# Mutating a minibinder against a Haloprofundus RiPP protein

The target is a CGCGG family rSAM-modified RiPP protein from Haloprofundus, possibly a single domain of it.

Target sequence: MTSVTHDEVESITDRVHHNSWSANLEKPQHAADRELVVAQAKDAVEHTASDHHVNLVTHGDHGHPETYLFAELEAAFGNDATWEYVEQCGCGGHVTRVHVQ

Starting binder: LLGLSHGEFVDYINKQMDILDEYEEEHKEAREEFQRFKEFLEYLLDIGPEEAREYYEEFEYYREYFREKYGIDFN

All structures and binding outcomes here are computed, and none has been tested by experiment.

## Trial 1: Y12F+R53E

Binder Y12 in helix 1 and R53 in helix 3 have no lasting contact with the target. The pair of mutations is predicted to strengthen binding and becomes the working design. Neither new residue engages the target, so contacts do not explain the gain.

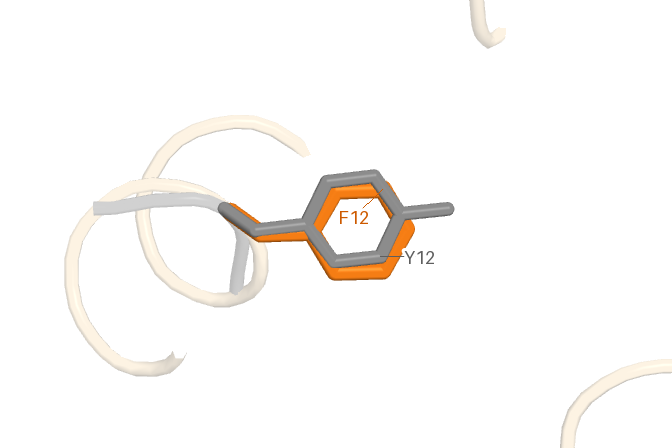
Binder Y12F, with no target residue near enough to draw; close-ups show old side chains gray, new ones orange and target residues blue. Here and below, any dashes link polar atoms that lie close in one sampled model; the text counts only contacts that most of the models share.

## Trial 2: L45K+E50A

Binder L45 in helix 2 rests against target W21 and S22, while E50 in helix 3 grazes target G90. Predicted binding weakens sharply, and the pair is dropped. The model cannot place this binder reliably. A charged lysine may suit the tryptophan's neighborhood poorly, though E50A could contribute.

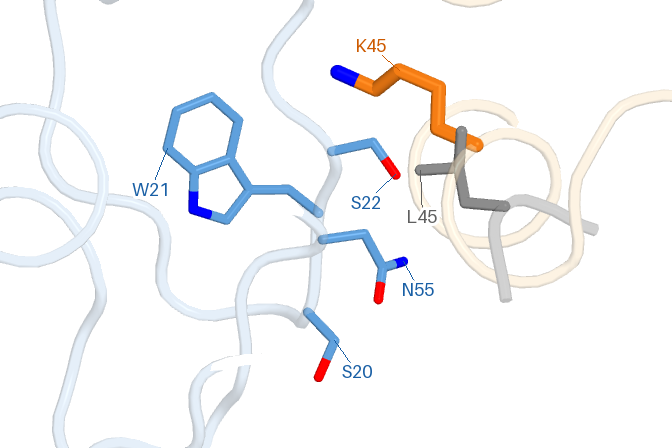
Binder L45K with target S20, W21, S22 and N55.

## Trial 3: V10A

Binder V10 in helix 1 lies against target strand residues S22 and N24. Alanine is predicted to strengthen binding and joins the working design. It touches only S22, and binder S5 now reaches target C91. The smaller side chain probably lets the helix settle more comfortably against the strand.

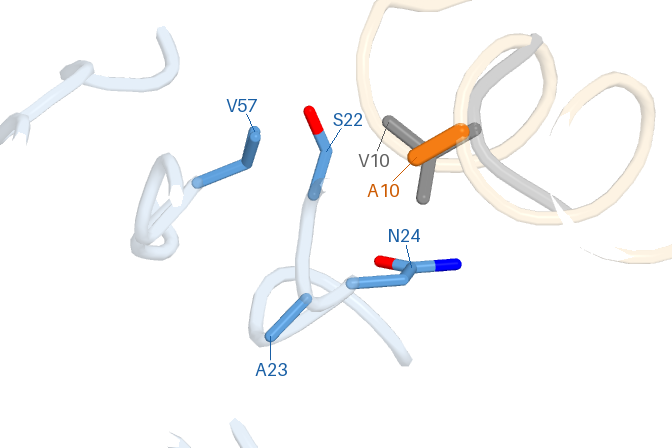
Binder V10A with target S22, A23, N24 and V57.

## Trial 4: G7A+D46E

Binder G7 in helix 1 makes backbone hydrogen bonds to target N24 and E26. D46 in helix 2 hydrogen-bonds to target H53 and N55, and holds R97 through a salt bridge and a backbone hydrogen bond. These mutations are predicted to weaken binding and are not kept.

A7 merely leans on target E26, and E46 retains only the backbone bond to R97. Both mutations add a carbon where the fit appears close, and either could be responsible.

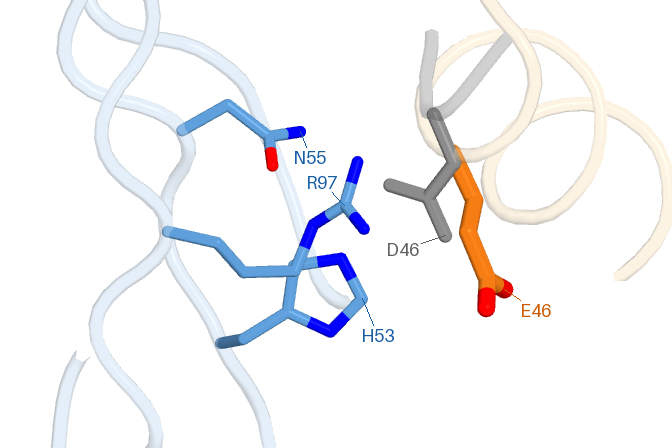
Binder D46E with target H53, N55 and R97.

## Trial 5: M17E+L45A

Binder M17 in helix 1 contacts target N19, and L45 contacts target W21. A large weakening of binding is predicted, so the working design stands. The binder shifts: E17 only brushes target R15, A45 only brushes C89, and binder E42 loses its hydrogen bonds to target N19 and S20. Removing nonpolar bulk from both helices may unseat them.

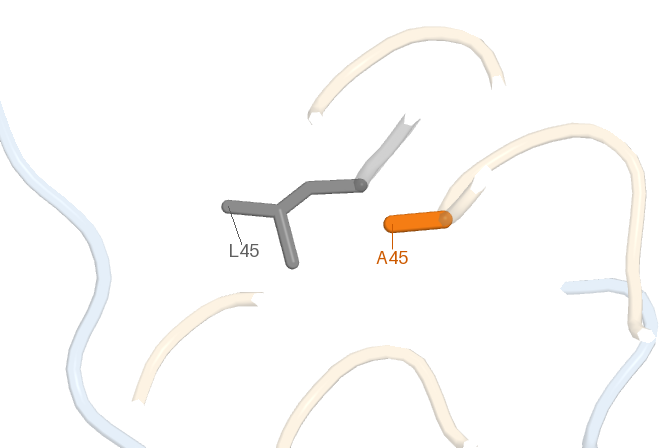
Binder L45A, with the old binder laid onto the new pose and no target residue near enough to draw.

## Trial 6: A10L

Binder A10 sits against target S22. Leucine is predicted to weaken binding greatly and is rejected. It reaches target S22, N24 and V57, but binder S5 loses target C91. Predictions favor alanine over both valine and leucine, suggesting that bulk here props the helix away despite touching more of the target.

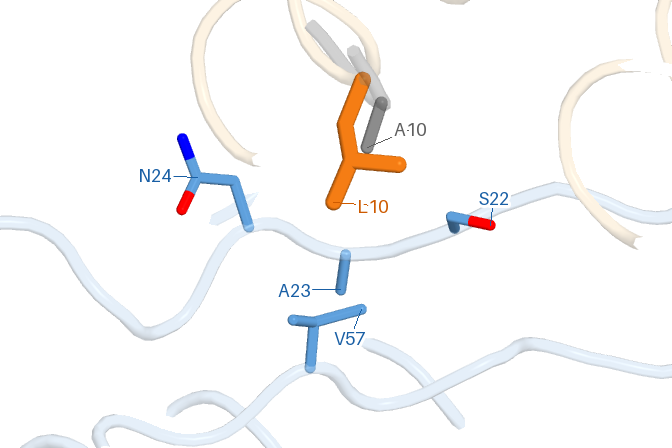
Binder A10L with target S22, A23, N24 and V57.

## Trial 7: L2P+N14D+E51A

Binder N14 in helix 1 hydrogen-bonds to the backbone of target S22. L2 in the opening loop and E51 in helix 3 make no persistent target contact. Together the mutations are predicted to strengthen binding, and all enter the working design.

Binder D14 forms a salt bridge with target R15, while P2 and A51 remain unengaged. Binder D18 also settles against R15, and H6 gains a hydrogen bond to target E87. The new charge pairing is a plausible cause, although this trial does not isolate it.

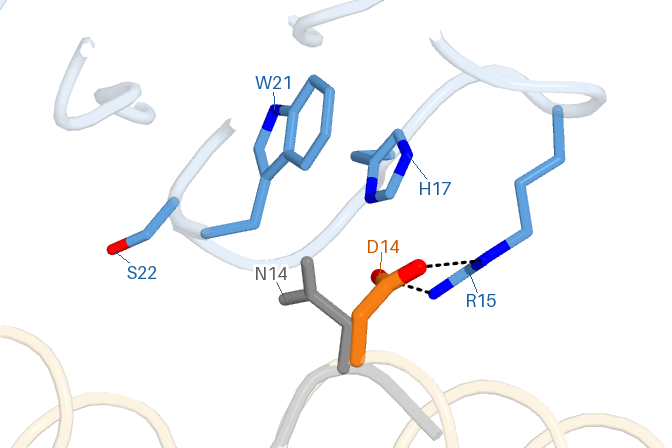
Binder N14D with target R15, H17, W21 and S22.

## Trial 8: D14Q

Binder D14 pairs with target R15. With glutamine, predicted binding is much weaker, and aspartate stays. Q14 lies against target W21 instead, and binder H6, A10 and M17 lose their links to target E87, S22 and N19, respectively. The longer, neutral side chain seems both to forfeit the salt bridge and to disturb the helix's seating.

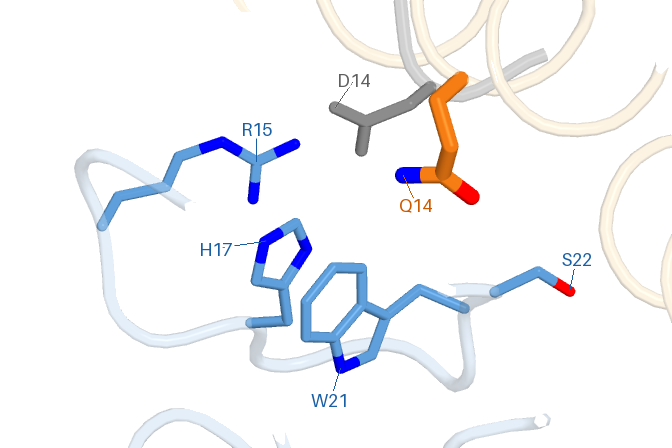
Binder D14Q with target R15, H17, W21 and S22.

## Trial 9: D11Y+Q35H+D46Q

Binder D11 in helix 1 hydrogen-bonds to target N24, Q35 in helix 2 skims N19, and D46 engages H53, N55 and R97. The combination is predicted to weaken binding severely and is discarded. No dependable arrangement of the complex emerges. Losing either aspartate's polar contacts could matter, but their effects cannot be separated.

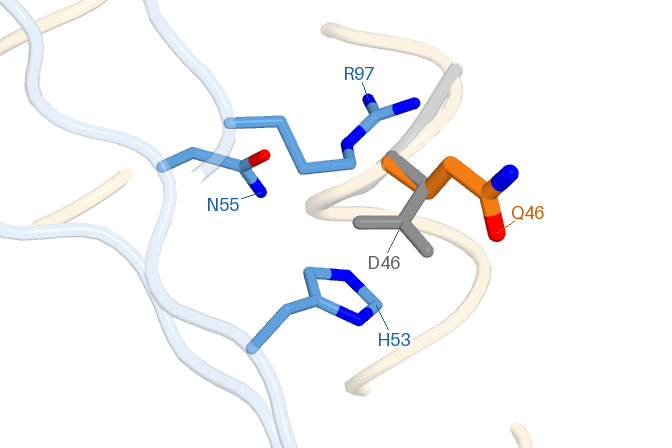
Binder D46Q, laid onto the earlier design's pose, with target H53, N55 and R97.

## Trial 10: H6T+D18Y+E42R

In binder helix 1, H6 contacts target V57, C89 and V95 and hydrogen-bonds to E87, while D18 forms a salt bridge with R15. Binder E42 in helix 2 hydrogen-bonds to target N19 and the S20 backbone. Binding is predicted to weaken, leaving the working design unchanged.

T6 retains only target V57 and C89, Y18 touches R15 without charge pairing, and R42 touches S20 without hydrogen bonding. Binder M17 and K38 also lose target N19. The cost may be spread across these sites.

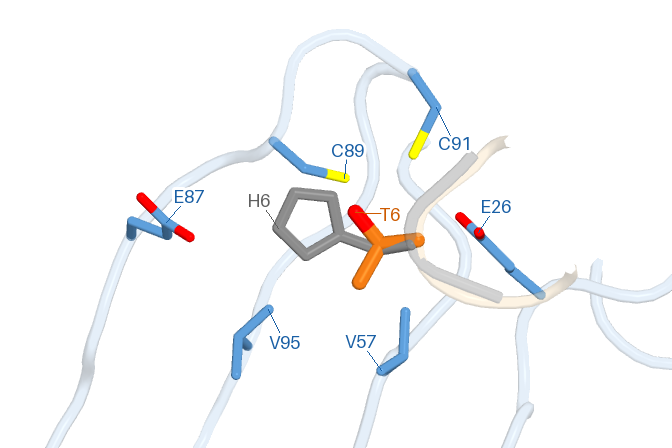
Binder H6T with target E26, V57, E87, C89, C91 and V95.

## Trial 11: D14A

This mutation removes the binder carboxylate that D14 offers target R15. It is predicted to weaken binding and is set aside. A14 makes no lasting target contact, and binder D18 no longer nestles against R15. This supports a role for the salt bridge. Alanine costs less than glutamine, perhaps because it adds no awkward bulk.

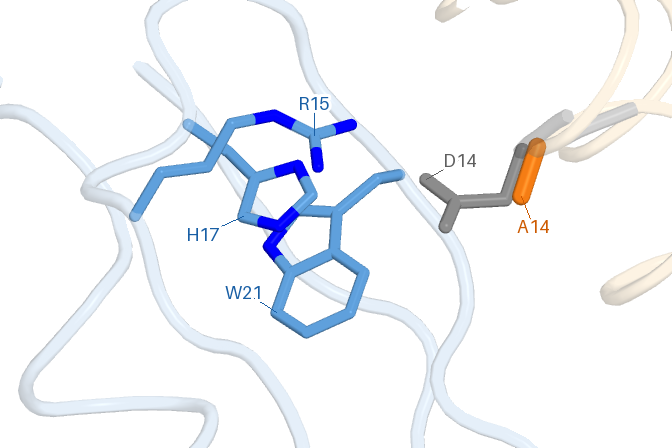
Binder D14A with target R15, H17 and W21.

## Trial 12: E8T+D18Q

Binder E8 in helix 1 lightly touches target N24. Binder D18 pairs with target R15 but also lies near the like-charged target D14. Predicted binding is essentially unchanged, and the pair is not adopted. T8 still skims N24, and Q18 still rests against R15. Losing an attraction and a repulsion together may roughly cancel out.

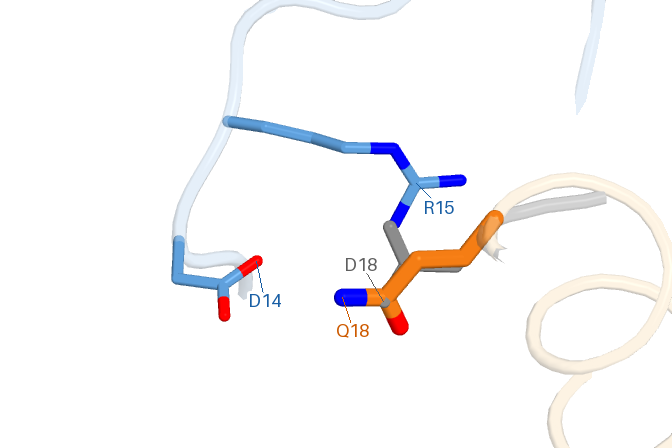
Binder D18Q with target D14 and R15.

## Trial 13: D14N+E42Y

Binder D14 holds target R15, and E42 hydrogen-bonds to target N19 and the S20 backbone. The model predicts much weaker binding, so neither mutation is kept. N14 returns to the target S22 backbone, and Y42 keeps N19 but loses S20. Binder H6 also loses target E87 and V95. Giving up the salt bridge and the S20 bond probably loosens the interface.

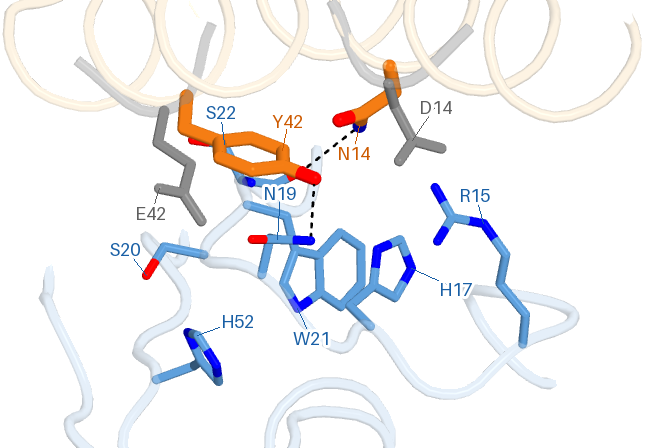
Binder E42Y+D14N with target R15, H17, N19, S20, W21, S22 and H52.

## Trial 14: A10L+D14N

Binder A10 touches target S22, and D14 pairs with target R15. This pair is predicted to weaken binding substantially and is dropped. L10 again spreads across target S22, N24 and V57, while N14 bonds to the S22 backbone. Binder S5 loses target C91, and H6 loses E87 and V95. Leucine alone was already costly, so this says little about asparagine.

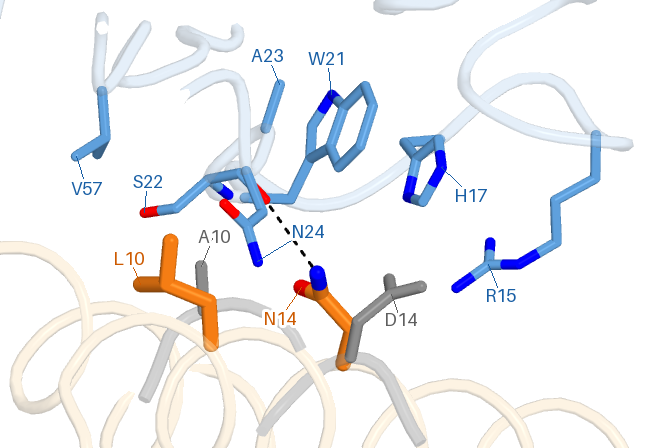
Binder A10L+D14N with target R15, H17, W21, S22, A23, N24 and V57.

## Trial 15: G7P+Q35E

The backbone of binder G7 bonds to target N24 and E26, while Q35 only grazes target N19. Predicted binding weakens steeply, and the working design remains. P7 touches N24 without those hydrogen bonds, E35 is unengaged, and neighboring binder S5 and H6 lose contacts. As with alanine, a side chain at position 7 may obstruct the backbone's approach, and proline also lacks an amide hydrogen. Neither substitution is tested alone.

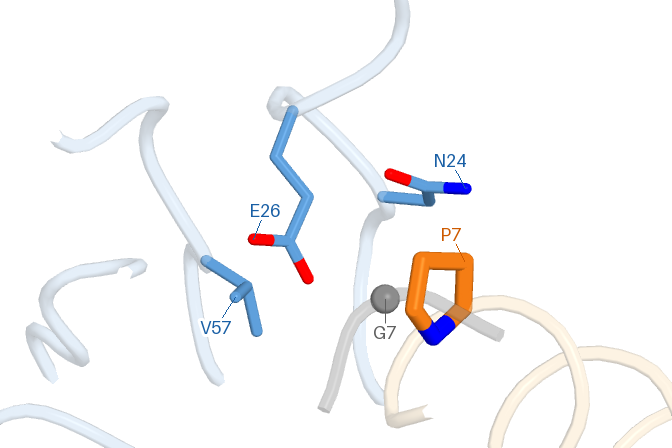
Binder G7P with target N24, E26 and V57.

## Trial 16: D14E+L45R

Binder D14 forms its salt bridge with target R15, and L45 lies against target W21 and S22. The mutations are predicted to weaken binding greatly and are rejected.

E14 preserves the bridge, and R45 keeps leucine's partners while bonding to the target S20 backbone. However, binder H6 loses its bond to target E87, M17 loses N19, and D18 no longer nestles against R15. The longer side chains may displace their neighbors, or a charge may be unwelcome at position 45.

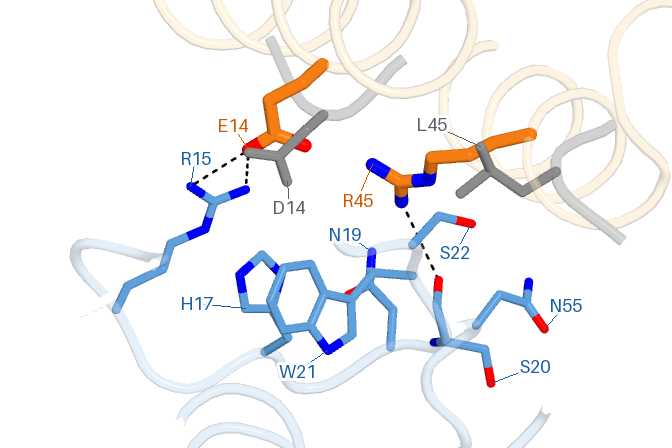
Binder L45R+D14E with target R15, H17, N19, S20, W21, S22 and N55.

## Trial 17: D14S+E42N+D46G

Binder D14 engages target R15, E42 engages N19 and S20, and D46 engages H53, N55 and R97. Replacing them is predicted to weaken binding drastically, and the variant is discarded. Its position on the target becomes uncertain, plausibly because acidic anchors on both helices disappear at once.

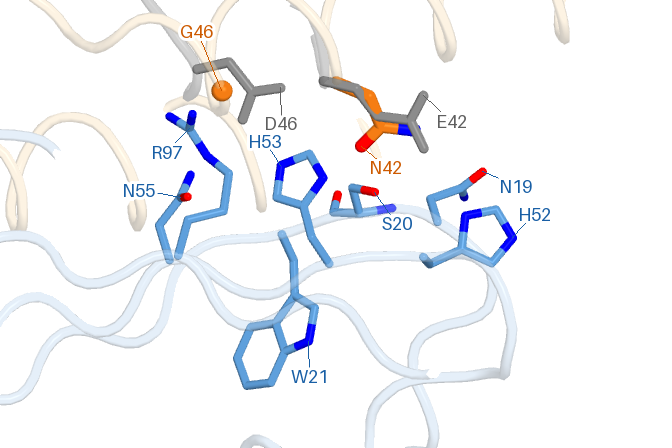
Binder D46G+E42N with target N19, S20, W21, H52, H53, N55 and R97.

## The final design and what the target favors

The best design comes from trial 7 and carries L2P+V10A+Y12F+N14D+E51A+R53E. It is predicted to bind much more strongly than the starting binder, with a confidently modelled interface.

Final binder: LPGLSHGEFADFIDKQMDILDEYEEEHKEAREEFQRFKEFLEYLLDIGPEAAEEYYEEFEYYREYFREKYGIDFN

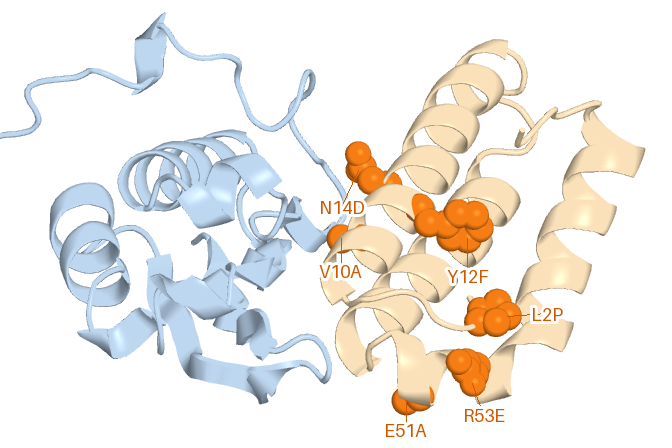
The final complex, with the target pale blue, the binder pale orange and side chains that differ from the start as orange spheres.

The predictions favor small residues where binder helix 1 crosses target S22, N24 and E26: alanine at position 10 and probably glycine at 7. They also favor aspartate at binder position 14, paired with target R15. These preferences at 10 and 14 have the clearest support, from single mutations.

Combined mutations suggest keeping binder H6 against target V57, E87, C89 and V95, D11 bonded to N24, and M17 beside N19. On helix 2, they favor E42 for target N19 and S20, nonpolar L45 against W21, and the short carboxylate of D46 for H53, N55 and R97. Binder positions 8 and 18 appear more tolerant.

The predictions argue against adding bulk at binder positions 7 and 10, shrinking or charging L45, and neutralizing or lengthening the aspartates at 14 and 46. Extra local contacts do not ensure stronger predicted binding when neighboring residues lose theirs.